Scientist: The target is protein acetyllysine N-acetyltransferase: MKDSYQTRLEKSKKAMEEAEYILLGGGAGLSAAAGITYSGKRFTDHFSEFIAKYRFKDLYTSSFYPFETEEEKWAYWAKHISLNRYEIDATKLYMDLFQLVKEKNYFVISTNVESQFEKGGFPSDKVFEIQGNYSYLQCEKGCHNKLYYNESLVKEMIDKTVECKIPSNLVPKCPICGGEMDVNLRKNQYFVQDEKWYESDELYKNFLQDSEGKQVVYMELGVGFNTPGIIRYPFERMTYHNERATLIRFNKDHPEGFKETQDKTIAFTEDIQGVITALMR

The starting design is an 88-residue minibinder: MGYPGEADVEDHKEFFKWALEHKSKEMLDELIEAIEHDIEEAKIFIEALDNSNPKSKRGLRKKKRYKKMAEKILKKTQELLKEVKKER

This is the structural model for those sequences.
Amino acid sequence: MKDSYQTRLEKSKKAMEEAEYILLGGGAGLSAAAGITYSGKRFTDHFSEFIAKYRFKDLYTSSFYPFETEEEKWAYWAKHISLNRYEIDATKLYMDLFQLVKEKNYFVISTNVESQFEKGGFPSDKVFEIQGNYSYLQCEKGCHNKLYYNESLVKEMIDKTVECKIPSNLVPKCPICGGEMDVNLRKNQYFVQDEKWYESDELYKNFLQDSEGKQVVYMELGVGFNTPGIIRYPFERMTYHNERATLIRFNKDHPEGFKETQDKTIAFTEDIQGVITALMR
Amino acid sequence: MGYPGEADVEDHKEFFKWALEHKSKEMLDELIEAIEHDIEEAKIFIEALDNSNPKSKRGLRKKKRYKKMAEKILKKTQELLKEVKKER
């Protein structure tokens, strides 16, 4: 990047002030910057029994472990869900993002599933969690579209876990088909999209249509190459097609826009919290 | 799918089409890096599956099924990389 940090910060402040519309895109790097890490000390501190039994390396690869029983699967997933959703408060970073944009015409699309936008103060009609949410169960095979809030069940599973297994009577069953259940995350073709999902999708599309050709800031927050068709590729294409767009990208490894969009891109490899704090001053 | 999925392959193909329409080597270079990231992620997931040691017949069937799916996606992703590199 040719501009100094201070110049990039000043340009970002101006773009945010002048924006008619602000679109936030949240990826895994945003949650990591907020302290919600899926490997390292946080993982080893909280998952020691599972590491000892299964030799897990991190929360990403352990999520695909071929558990022999539902009792083992749910002991793991209850802990995974609880740690990342229920045992953690609103993080400073997510609260600060809300304060930064709350008086603007904004929308949020996120691939993150920890409910941190909600906890940070964002209204539900301004957030599209396109890949699901830890808070809900679905029928594993997607036999119907209802989702089931899971906080009390997850707490009971954790309280009653013994040797990495929950009691059999806590294993959830689909109330319609009697089959297995799963967390509502987009990890296969059975991902359930309920009425709220489609309402959020429509609100997102309306926001994109309303902001087309307008003075818009796209703020891309820790969005890497995981599922790039959801945020990274669309934000680049929208920036390319709108002469009045500014893309503010927070990405450590791939911060720069294309040659064709570089004049509309302000890139940060710096710590996200530090930059957001500075933008709020 | 917390590893490269079929949806990711289709998203890459759409971006490939867009990059070709604009004749941009920089867009193709970003696409190559994104596809290489997916290939590395798939290899990491396959290695994690290979290191898992389920003892029951049910666990072994799950391991085989998950690995077969990941290998299919890895192959599709590698084939796409070759196509994109030919156009770079």

Where do they meet?

Colleague: Binder helix 1 and the start of helix 2 cover a target patch around F225, Y233, Y240 and F258. The end of helix 2, the following loop and helix 3 meet another around target F64, P66 and E68. All structures and binding effects here are computed, and experiments might disagree.

Scientist: Each step mutates the best design so far, the incumbent. What about D8->N with F15->Y?

Colleague: In helix 1, D8 rests on target T227, and F15 on target Y233 and F258. The pair is expected to reduce affinity. N8 trades its contact for a hydrogen bond to the target's N226 backbone, and Y15 loses target F258. Either mutation could be responsible.

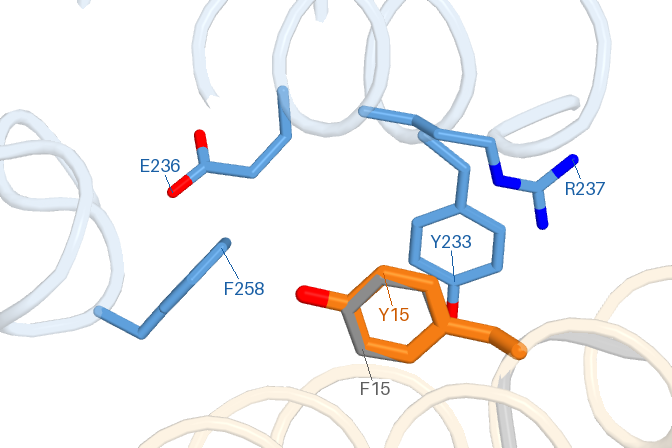
F15->Y near target Y233 and F258, with the old side chain gray, the new one orange and target residues blue. These views use one predicted model apiece and draw its polar contacts as dashes; a bond that most other predictions lack is treated as absent in the text.

Scientist: And F15->Y with E30->D?

Colleague: F15 shares target F258 with E30, a helix 2 residue that also forms a salt bridge with target R232. A large drop in affinity is expected. Y15 keeps only target Y233, while D30 just grazes target F225 and G257. Aspartate may be too short for the bridge, though its share of the loss is unclear.

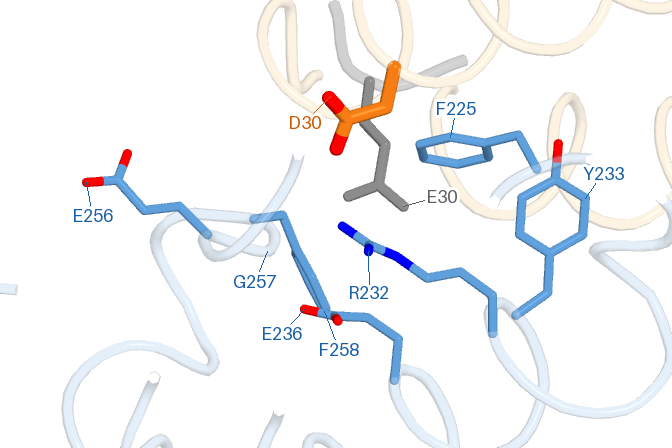
E30->D near target F225, R232 and F258.

Scientist: What do W18->Q and K55->H do?

Colleague: W18, in helix 1, lies against target R237 and Y240, and the backbone of loop residue K55 hydrogen-bonds to target E68. Together they are expected to reduce affinity sharply. Q18 bonds to target R237 but leaves Y240, while H55 keeps the backbone bond. Losing the broad tryptophan ring is a plausible cause, but it is not isolated.

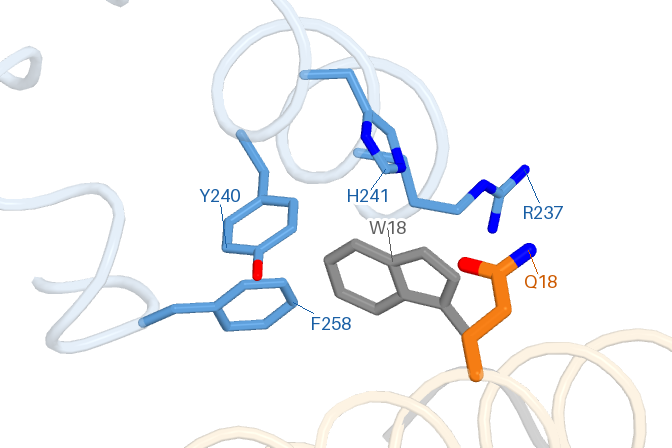
W18->Q near target R237, Y240 and H241.

Scientist: How does K55->S fare, given that backbone bond to target E68?

Colleague: It is expected to reduce affinity. S55 keeps the bond and adds another to the same residue, while binder K63 comes off target P66. The local contacts don't explain the loss.

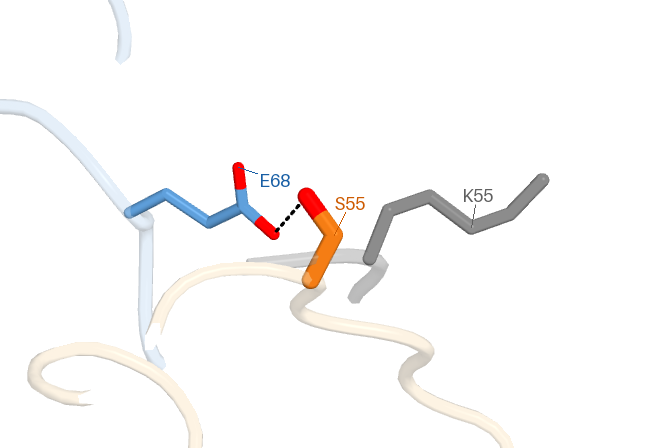
K55->S beside target E68.

Scientist: What about D11->I with A34->K?

Colleague: D11, in helix 1, sits on target G229, and A34, in helix 2, on target F225. Expected affinity falls steeply. The binder cannot be placed reliably, so there are no new contacts to interpret. One or both positions may lack room for a bulkier residue.

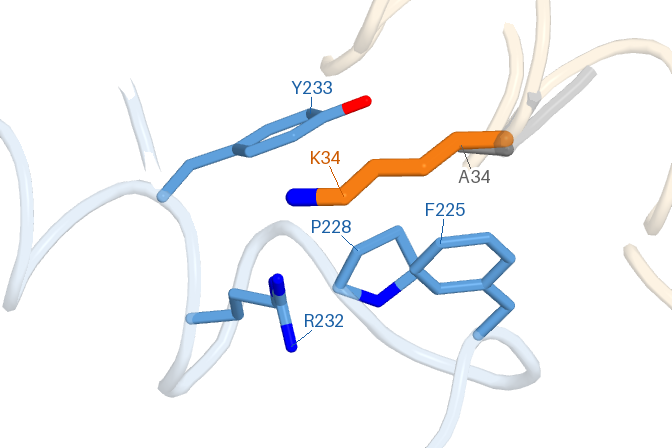
A34->K with target F225, P228 and R232.

Scientist: And D8->S with N53->V?

Colleague: D8 touches target T227, whereas loop residue N53 only brushes target Y65. This step is expected to reduce affinity greatly. S8 hardly reaches target N226, V53 remains peripheral, and binder K62 and Y66 leave target P66. Both patches may loosen, but neither mutation can be singled out.

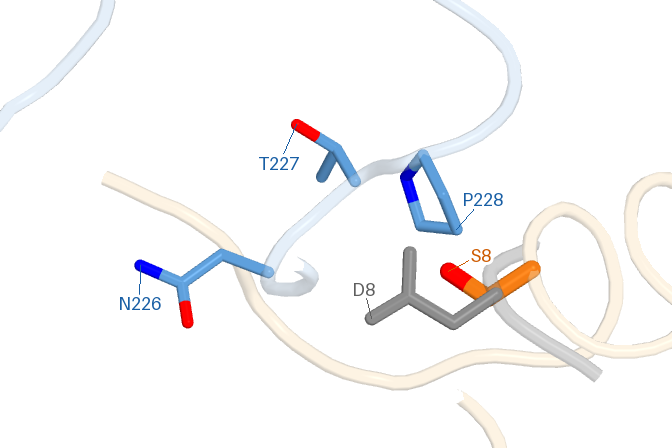
D8->S near target N226, T227 and P228.

Scientist: What happens with M1->L and E33->H?

Colleague: The terminal M1 skims target R186. E33, in helix 2, rests on target F225 and hydrogen-bonds to target H254. Affinity is expected to stay about the same, so neither is kept. L1 settles on target L185, and H33 touches both of E33's partners without the hydrogen bond. Added packing may offset the lost bond.

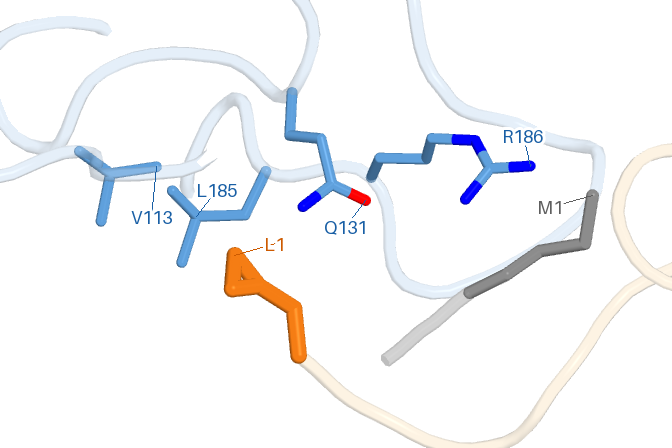
M1->L near target L185 and R186, with the old binder overlaid on the new pose.

Scientist: Suppose D8->K alone replaces the aspartate on target T227?

Colleague: That is expected to reduce affinity. K8 shifts to target N226 and bonds to its backbone, while binder H37 loses its own bond to that residue. Asparagine and serine also gave up target T227, suggesting that aspartate's size and charge suit this spot.

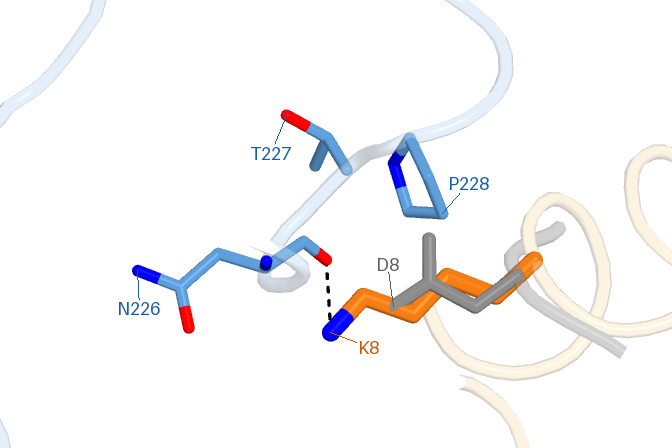
D8->K near target N226 and T227.

Scientist: What about F15->I, where the ring meets target Y233 and F258?

Colleague: Lower affinity is expected. I15 still touches both, but binder H12 loses target P228, and binder D11 gains contacts nearby. The branched side chain may reseat helix 1 less favorably.

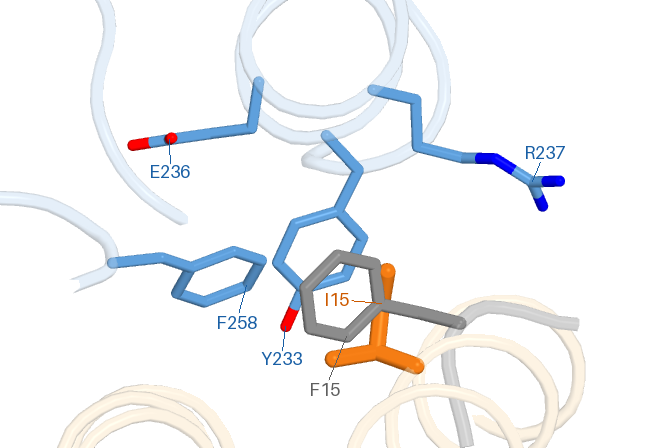
F15->I near target Y233 and F258.

Scientist: And D8->Q with L49->M?

Colleague: D8 lies on target T227, and L49, late in helix 2, on target P66. The combination is expected to reduce affinity. M49 keeps its partner, while Q8 switches to a bond with the target's N226 backbone. That fits the pattern at position 8, although methionine may contribute.

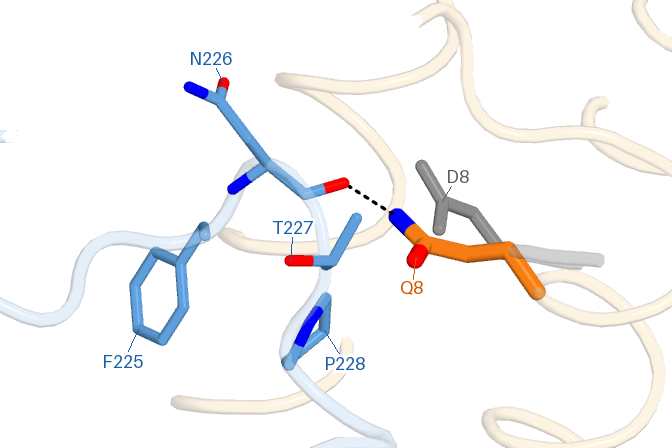
D8->Q near target N226 and T227.

Scientist: How about D38->W with K55->Y?

Colleague: D38, in helix 2, scarcely meets target F225, and K55 has its backbone bond to target E68. Affinity is expected to decline. W38 reaches target N226, and Y55 keeps the bond and leans on target E68, but binder S56 and K62 lose packing. The large rings may gain contacts at the expense of others.

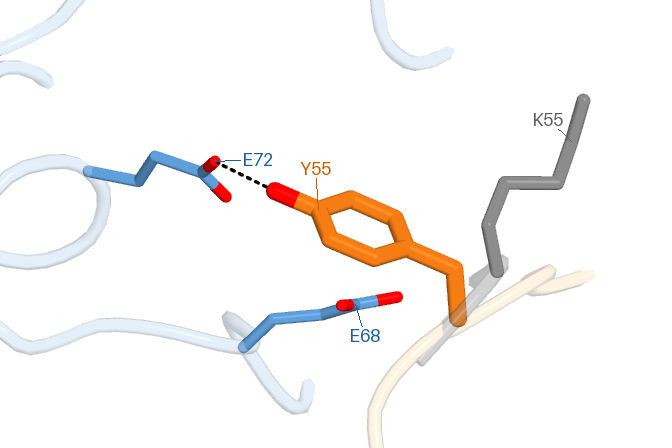
K55->Y near target E68 and E72.

Scientist: What does E30->D do by itself?

Colleague: E30 bridges to target R232 and touches target F258, close to the like-charged target E236. Shortening it is expected to reduce affinity. D30 keeps the packing but loses the bridge, probably with too little in return. The predicted loss was larger alongside F15->Y.

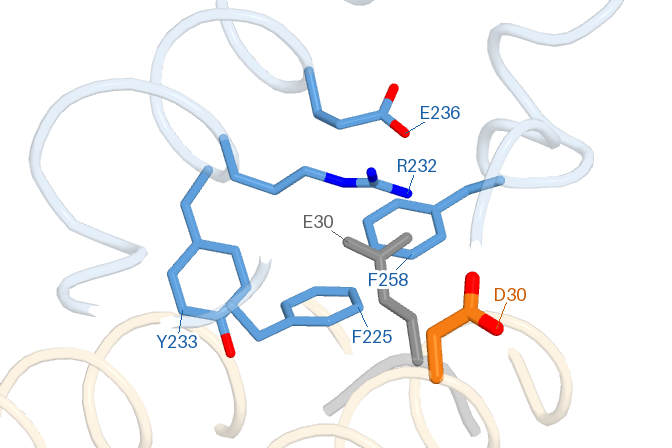
E30->D near target R232, E236 and F258.

Scientist: The starting design is still the incumbent, then. What about M27->Y?

Colleague: M27, early in helix 2, lies against target F258 and E260. The mutation is expected to enhance affinity greatly, and this variant becomes the incumbent. Y27 keeps both contacts, and also packs against target E236 and hydrogen-bonds to it. Tyrosine likely suits this mixed surface by offering a ring to the aromatic neighbor and a hydroxyl to the carboxylate.

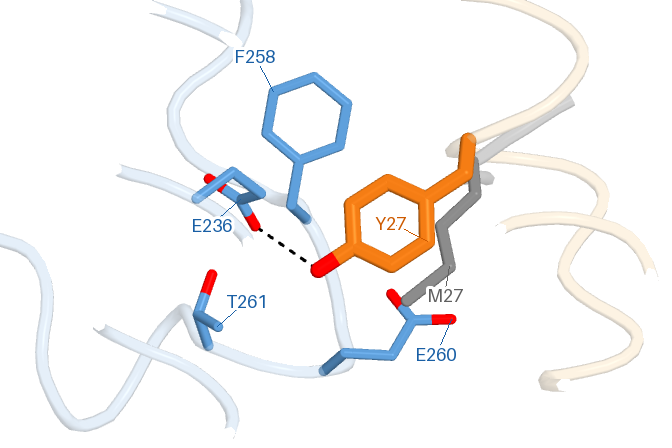
M27->Y near target E236, F258 and E260.

Scientist: With Y27 in place, what do E30->F and A70->F do?

Colleague: E30 now touches target F225 and F258 and bridges to target R232. A70, in helix 3, has no consistent partner. The pair is expected to enhance affinity, so both join the incumbent. F30 nestles among target F225, R232, Y233 and F258, and F70 meets target F64. The binder's first three residues also gain hydrogen bonds. Aromatic packing may more than repay the lost bridge, as aspartate could not, but the credit cannot be divided between the mutations.

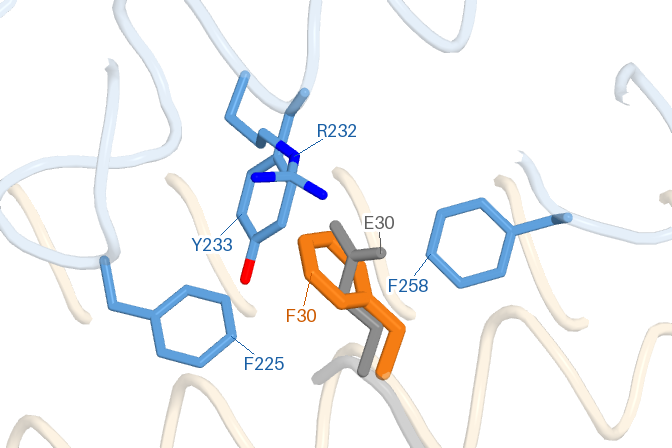
E30->F among target F225, R232, Y233 and F258.

Scientist: And G2->D, in the N-terminal loop?

Colleague: The G2 backbone hydrogen-bonds to target Y60. No clear change in affinity is expected, and the incumbent stays. D2 keeps that bond and adds others to target T111, Q131 and T227. The cost of stripping water from a carboxylate may cancel the gain.

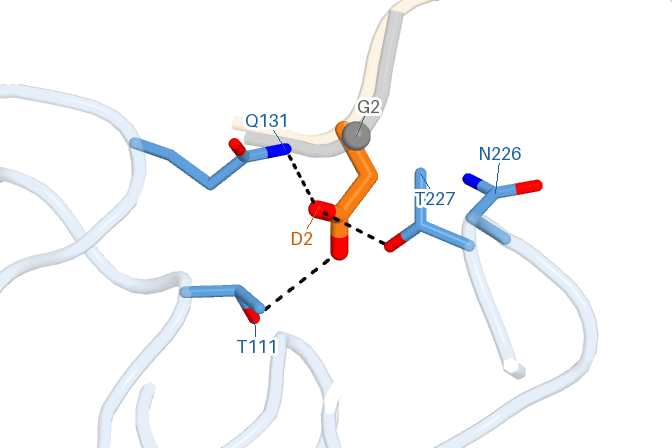
G2->D near target T111, Q131, N226 and T227.

Scientist: What about F15->Y alone on this incumbent?

Colleague: Here F15 rests only on target Y233. Expected affinity is essentially unchanged, so F15 remains. Y15 keeps that contact and adds target R237. The hydroxyl seems tolerated in this setting, which cautions against blaming it alone for the earlier paired losses.

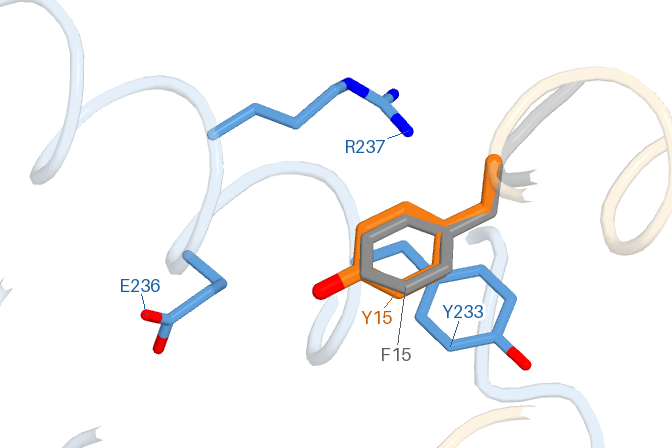
F15->Y near target Y233, E236 and R237.

Scientist: Which design comes out best overall?

Colleague: The one carrying M27->Y, E30->F and A70->F. Its interface is predicted with confidence, and it is expected to bind far more tightly than the start. Its sequence is: MGYPGEADVEDHKEFFKWALEHKSKEYLDFLIEAIEHDIEEAKIFIEALDNSNPKSKRGLRKKKRYKKMFEKILKKTQELLKEVKKER

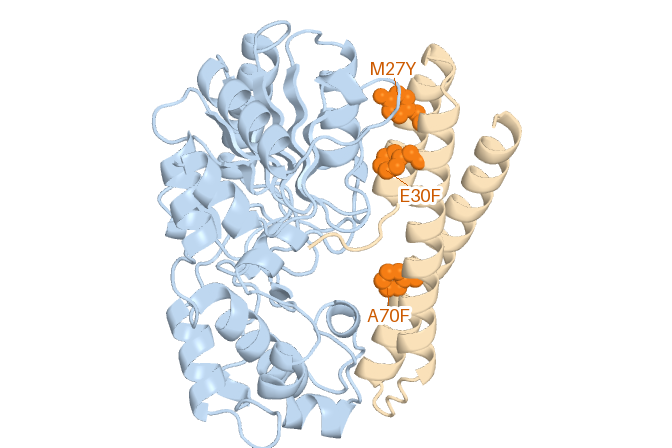
The final complex, with the target pale blue, the binder pale orange and side chains that differ from the start as orange spheres.

Scientist: So what does this target want from a binder?

Colleague: The predictions favor aromatic side chains against both patches. The clearest case is tyrosine at binder position 27, touching target F258 and bonding to target E236. Phenylalanines at 30 and 70 are favored as a pair, facing the target's F225 cluster and F64.

They also favor keeping binder D8 on target T227, an aromatic ring at 15 on target Y233, and K55 in the loop beside target E68. Binder W18, D11 and the small A34 look worth preserving, though that evidence comes from paired mutations. They disfavor lysine at 8, isoleucine at 15, serine at 55, and shortening E30 so that its salt bridge goes without new packing. Extra hydrogen bonds alone, as at binder positions 2 and 55, need not raise predicted affinity.